# A nanobody against the strands and loops of PCu(A)C

The most distinctive residue of this site was an arginine. It sat on a strand, with a positively charged tip and a long stem that other side chains could lie against. It belonged to our target, the copper chaperone PCu(A)C from Aquabacterium, and it shared the site with serines, prolines, an asparagine and an aspartate on a loop.

Here is the target sequence, which may be a single domain of the protein: MRRHHIAFSIALGLSFSAHAGSGHSHGDAHAVKALHGGVVSEAKHLTFELVPHTDNVTLHVRDHGQPVRAEGGSARLTLLSGAAKSSLDLRPSGVGQLSAPLQQPIAAGSKVVALVKLPGKSPTQVRFAIK

And here is the nanobody we started from: EVQLVESGGGQVETGGSLRLSCQASGSLSSITWIAWFRQRPGKEREFVATIWIEDSSTTYGSSVKGRFTISRDNAKSTVYLQMNSLKPEDTAVYYCYAVWSGSNSWGQGTQVTVSS

The predicted pose of the binder on its target:
């Protein structure tokens, strides 16, 4: 009952290795490169990059390498650090980006689940592991 | 590139008031949000208040809510922090911080000292 909600994002590790869009050689699979020094995750043909600065957090969204229109969108982050859980709402803050100030830094080892809503796209859930 | 200059710091007695200013080098309309942070002696920098430029929505840190007010004046390209009912624990260097598309910037800070 529970774990079923987790499976749709957890399959992230398999999606790129299984099919044609990302190349077909086992040894040539490349992680999508971070452009802003953040943690990258992919879902629904989009690339998401979460950049946890000390005093703000920014989510970048790209479609085939190009920033998407973030205006009118939103993202809710659920931050999991050990037993602690909190949430934070991001608002559009530029082309292909959403951000918010942080009241406290996101600790290394935290897990972040982002629910991203963009105009013209289905809501998308992606996961990040803060190193 | 946006430059930020804080001013208005100084020494004040417990229970007093101060208003800090953060002047941006260009129009505020190019900025998405501006926040105040502070660093108390021996502590890490902490969040104080944020204002979103487009709609003036604001958020405050729990230790200052009800005592501090963030506001802006577009004509002067300035964001303010009105600090009322000051306490010794409000003693800190206060920093202005701006975020816009693709970038962010810190001011150099202004010292606030609240004496008993």

Every structure, and every verdict on whether binding rose, fell or held, was computed rather than measured. Each round made substitutions in the best design so far, which I'll call the baseline.

At the start, that arginine, the target's R91, met W52, D55 and S57 from the binder's CDR2. Binder W33 in CDR1 lay against target A100 and P101, while CDR3 reached target N56 and the stretch around S93. The binder's framework met the target's own D55, packing against it with F37 and W106 and forming a salt bridge through R45.

## The aromatic contacts and CDR3

Round one combined W33I, W52Q and V99L, and on a quick computational pass it seemed to hurt binding badly. Binder W33 had packed against target N56, A100 and P101 and hydrogen-bonded to S99. Binder W52 had rested on target R91, and V99 in CDR3 had only grazed the surface. The variant could not be placed reliably on the target. Losing two broad rings was a plausible cause, although the three substitutions could not be separated. We kept the starting design.

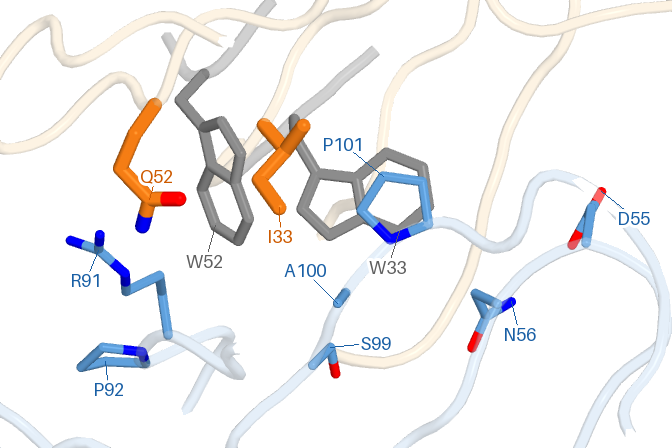
Binder W33I and W52Q near target N56, R91, S99, A100 and P101, with old side chains in gray, new ones in orange and target residues in blue. Throughout, dashed lines are the polar contacts of just the one model drawn; the discussion ignores those that don't recur across predictions.

Round two put W100Y, S101F and N104S into CDR3, and the prediction listed the effect on binding as unfavorable. Binder S101 had made a backbone-to-backbone hydrogen bond with target S93 and another bond to the backbone of V95. Phenylalanine lay against target G94 and V95 without either. Binder positions 100 and 104 had little contact before or after. Elsewhere, binder W52 gained packing with target A100, but binder T32 and G102 lost hydrogen bonds. Perhaps added packing was poor compensation along this polar stretch. The baseline stayed.

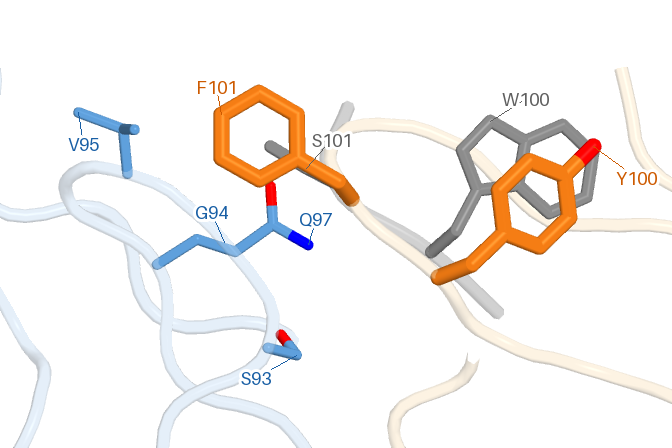
Binder S101F and W100Y beside target S93, G94, V95 and Q97.

Round three was Y97F alone, which likely made a tighter binder than the baseline, by the computed comparison. This CDR3 tyrosine had hydrogen-bonded to target N56, and without its hydroxyl the ring packed against that residue. The contacts further along rearranged as well. Binder G102 gained a backbone-to-backbone bond with target S93, binder T32 lost its bond to that serine, and binder S101 let go of target G94 and V95. My inference is that the plain ring allowed a better seating. Y97F was carried forward.

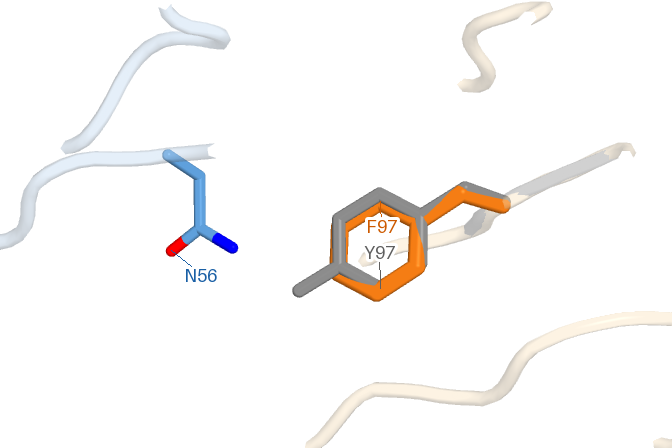
Binder Y97F next to target N56, with the old binder laid onto the new pose.

In round four, the model suggested that T32Q, G102H and S105K left affinity lower than before. Glutamine at binder position 32 packed against target S93 as threonine had, and position 105 found no lasting partner either way. Histidine at 102 packed and hydrogen-bonded with target V95 and Q97, but glycine's backbone bond to S93 was gone. That pairing, or glycine's freedom to bend, may have been worth more than the new contacts. None of the three was kept.

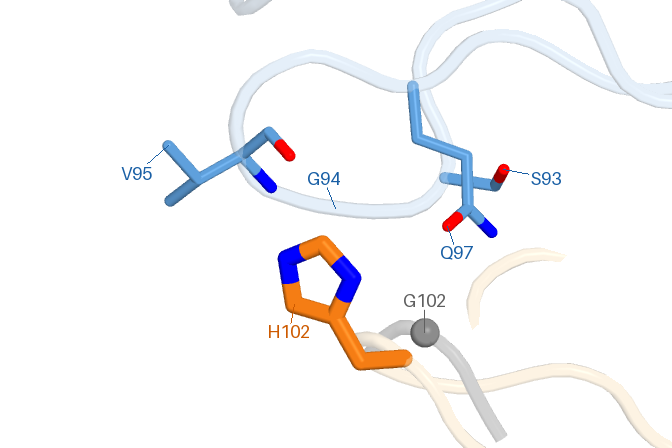
Binder G102H with target S93, G94, V95 and Q97.

## The strand from target S99 to P101, and its neighbors

When we put W33L into the binder in round five, predicted affinity fell steeply. Tryptophan had spanned target N56, S99, A100 and P101, whereas with leucine no dependable complex emerged. Leucine is hydrophobic too, but it is smaller and branched, so greasiness alone was apparently not enough here. The baseline was unchanged.

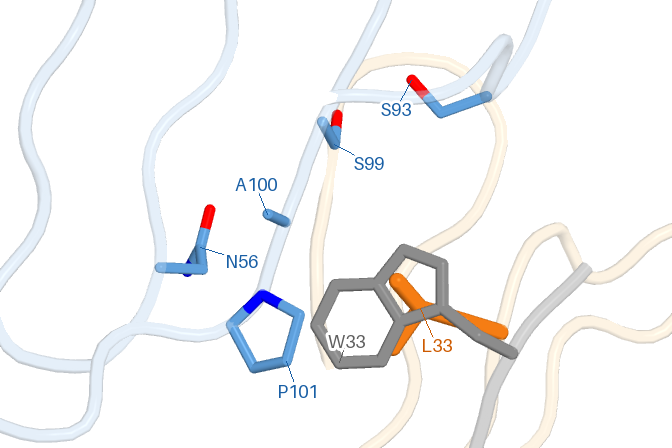
Binder W33L among target N56, S93, S99, A100 and P101.

Round six tried W33F, and versus the baseline it was predicted to bind better. Phenylalanine gave up the contact with target N56 and the hydrogen bond to S99, but it packed along S99, A100 and P101. Set beside leucine, and the isoleucine of round one, this suggested that a flat aromatic face was what mattered. Such faces commonly sit well against proline rings. W33F joined Y97F in the baseline.

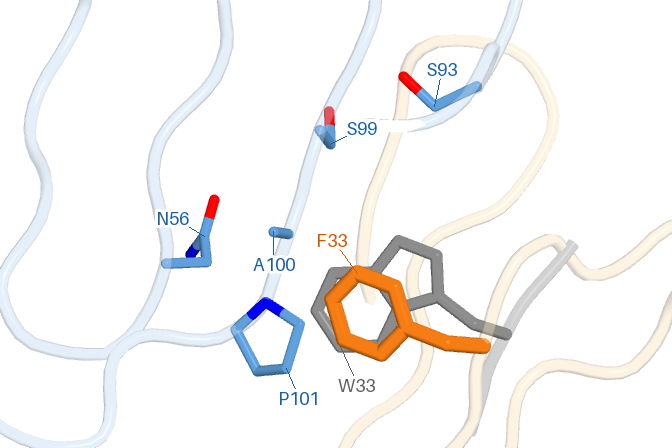
Binder W33F among target N56, S93, S99, A100 and P101.

Round seven brought S57V, V99I and S101N, which at a first look seemed to help modelled binding. Binder V99 had only brushed the target, and the slightly larger isoleucine packed against target N56 and S99. There were losses too. Binder position 57 gave up its hydrogen bond to target R91, position 101 gave up its backbone bond to target S93, and binder F33 came off target S99. Better filling at 99 may have outweighed these, but no variant isolated it. All three were carried forward.

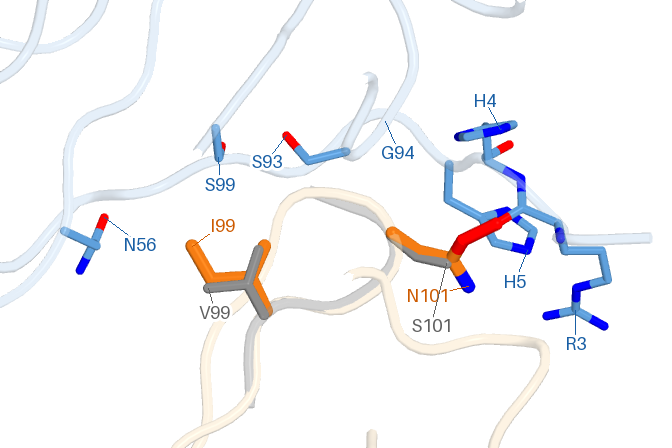
Binder V99I and S101N near target N56, S93, G94 and S99, with the old binder laid onto the new pose.

For round eight's F97Y, I99F and N101G, the computed effect on binding was unfavorable. The restored tyrosine hydrogen-bonded to target N56 and packed against target D55. Phenylalanine at binder 99 reached the same residues as isoleucine, and glycine at 101 hardly met the target. Binder W52 picked up target S99, but binder T32 and G102 lost their bonds to the backbone of target P92 and S93, respectively. The result fitted the earlier preference for phenylalanine at 97, though any of the three could have contributed. We kept the baseline.

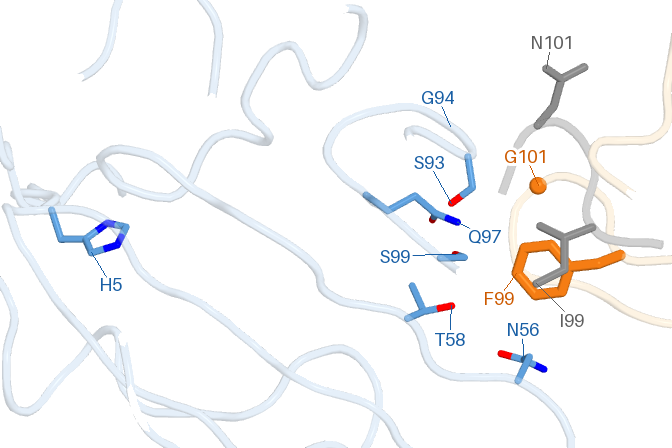
Binder I99F and N101G near target N56, T58, S93, G94, Q97 and S99.

## CDR1, CDR2 and the surface around target R91

Round nine combined I31L, D55Y and F97Y, and the prediction was a far looser binder than the baseline. Binder position 31 had no steady contact in either form, and Y97 again met target D55 and N56. At binder position 55, a salt bridge to target R91 became simple packing. I would suspect the lost charge pair, with the tyrosine at 97 possibly adding to the cost. The set was dropped.

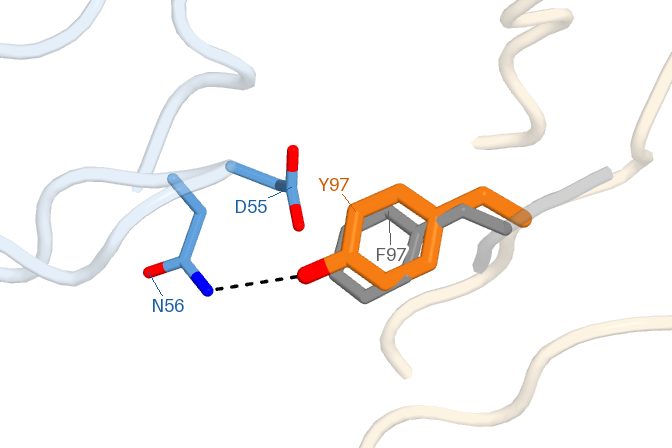
Binder F97Y beside target D55 and N56.

In round ten, the model suggested that I31K, F33D and I53V left affinity much lower than before. Neither isoleucine had been in steady contact with the target, but binder F33 had covered target A100 and P101. The variant had no trustworthy placement. A small, charged aspartate would be a poor match for that nonpolar patch, although the other substitutions might also have disturbed the binder's loops. The baseline stood.

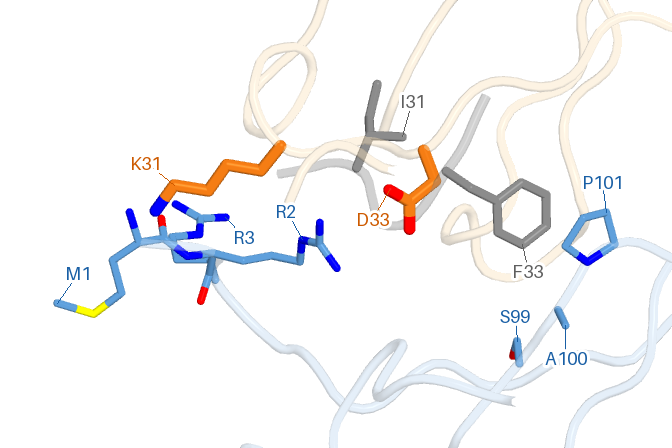
Binder F33D and I31K with target M1, R2, R3, S99, A100 and P101, the variant laid onto the earlier design's pose.

When T32L, A35W and T50L went into the binder in round eleven, expected affinity dropped sharply. Binder T32 had bonded to the backbone of target P92 and leaned on S93. Binder T50 had packed against target P101, which binder A35 just touched. All three side chains grew, and no convincing complex was found. Crowding around the proline was one possible reading, but there were no new contacts to check it against. Nothing was kept.

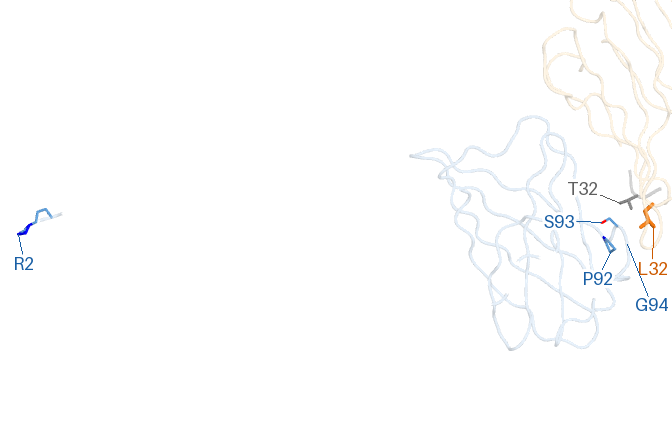
Binder T32L near target R2, P92, S93 and G94.

Round twelve was I31S, and versus the baseline it was predicted to bind about equally well. Neither side chain at this CDR1 position held onto the target. Its neighbors gained some packing, binder T32 with target R91 and P92 and binder F33 with target S99, yet that brought no clear benefit. The baseline retained isoleucine.

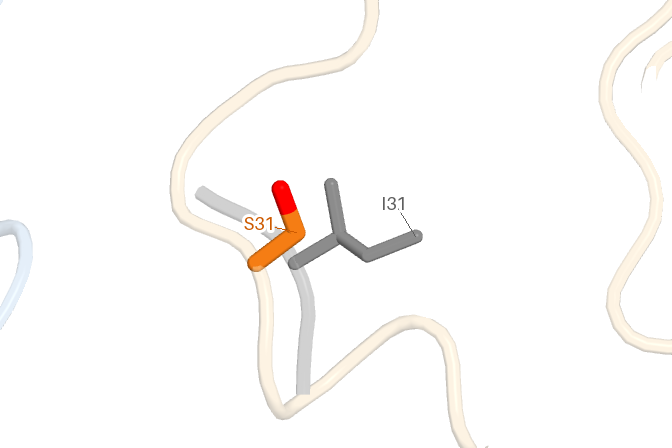
Binder I31S, with no target residue close enough to be drawn.

Round thirteen tried D55W in the binder, and a quick computed check pointed to serious harm to binding. Tryptophan packed against target R91 and P92, but the salt bridge was lost. Binder F33 gained target S99, while binder I99 slipped off target N56. As with tyrosine in round nine, a ring had replaced a negative charge, and this time the substitution stood alone. That strengthened the inference that this position needed to complement the arginine's charge. Aspartate stayed.

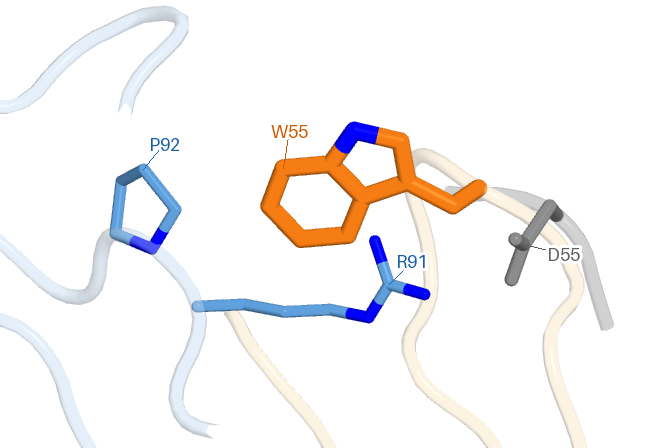
Binder D55W against target R91 and P92.

For W52D, in round fourteen, the predicted effect on binding was strongly unfavorable. In the baseline, this CDR2 tryptophan stretched across target R91, A100 and P101. Aspartate still touched R91 and even formed a salt bridge with it, but no longer reached the other two. Binder T32 and F33 picked up R91, and A35 met target P101. Meanwhile binder T32 lost target S93, T50 lost P101 and I99 lost N56. An extra charge pair apparently could not replace a ring bridging two parts of the site, and we kept tryptophan.

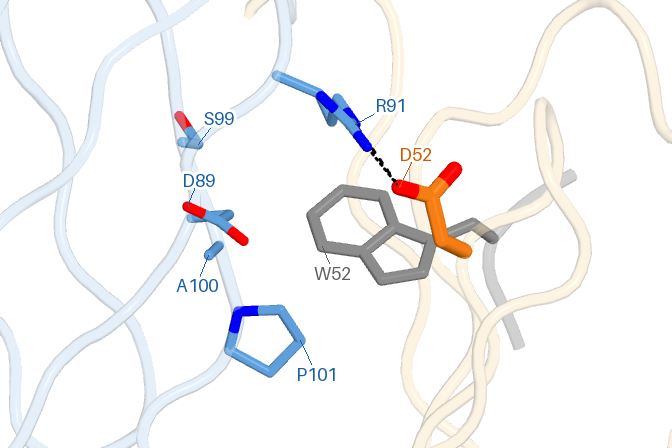
Binder W52D with target D89, R91, S99, A100 and P101.

Round fifteen was S29P, which by the model likely made the binder neither tighter nor looser than the baseline. Neither serine nor proline made a lasting contact with the target, and CDR1 seemed to tolerate the stiffer backbone. The substitution was not carried forward.

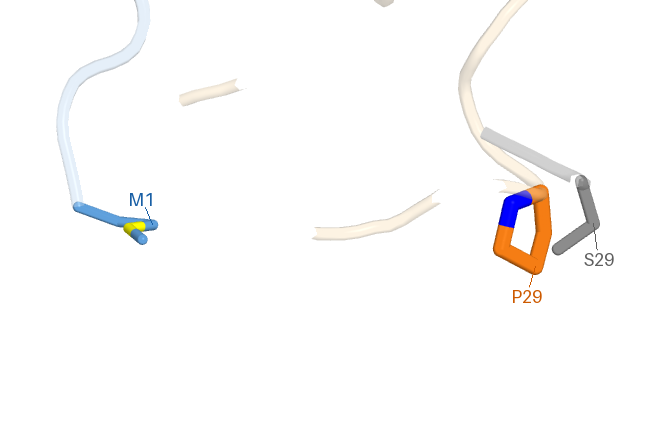
Binder S29P with target M1.

## The whole interface

The best design overall was the one from round seven, carrying W33F, S57V, Y97F, V99I and S101N. It was predicted to bind far better than the starting nanobody, and its interface was modelled with confidence.

Here is its sequence: EVQLVESGGGQVETGGSLRLSCQASGSLSSITFIAWFRQRPGKEREFVATIWIEDSVTTYGSSVKGRFTISRDNAKSTVYLQMNSLKPEDTAVYYCFAIWNGSNSWGQGTQVTVSS

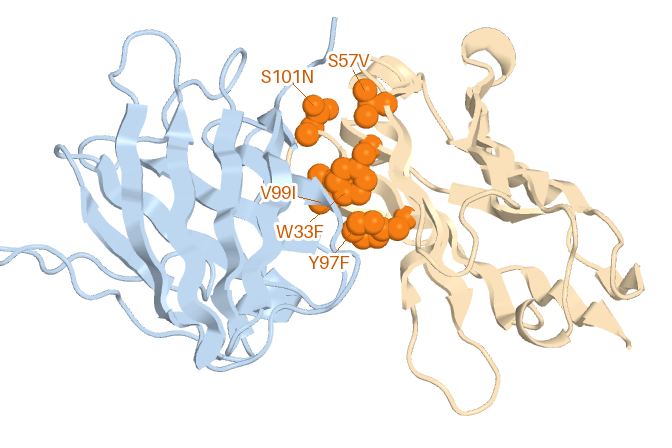
The whole final complex, with the target in pale blue, the binder in pale orange and the side chains that differ from the start as orange spheres.

So what did this target want from a binder? The predictions favored aromatic faces over target A100 and P101, with phenylalanine at binder position 33 and tryptophan at 52, which also lay along target R91. They favored a negative charge at binder 55 to pair with that arginine. Against target N56 they preferred phenylalanine to tyrosine at binder 97, and isoleucine at 99 packed there too, though its benefit was seen only in combination.

The best design also kept small residues where the chains ran close, with binder G102 and T32 bonding to the target's backbone at S93 and P92, and binder T50 against target P101. The binder's framework residues F37, R45 and W106 surrounded target D55 in both the starting and final designs, but they were never varied.

The predictions argued against an aliphatic or charged residue at binder 33, a small polar one at 52 and a ring in place of the charge at 55. Less certainly, since those substitutions came in groups, they argued against extra bulk at 32, 35, 50 and 102. Single substitutions at 29 and 31, which lacked steady contact with the target, made little difference.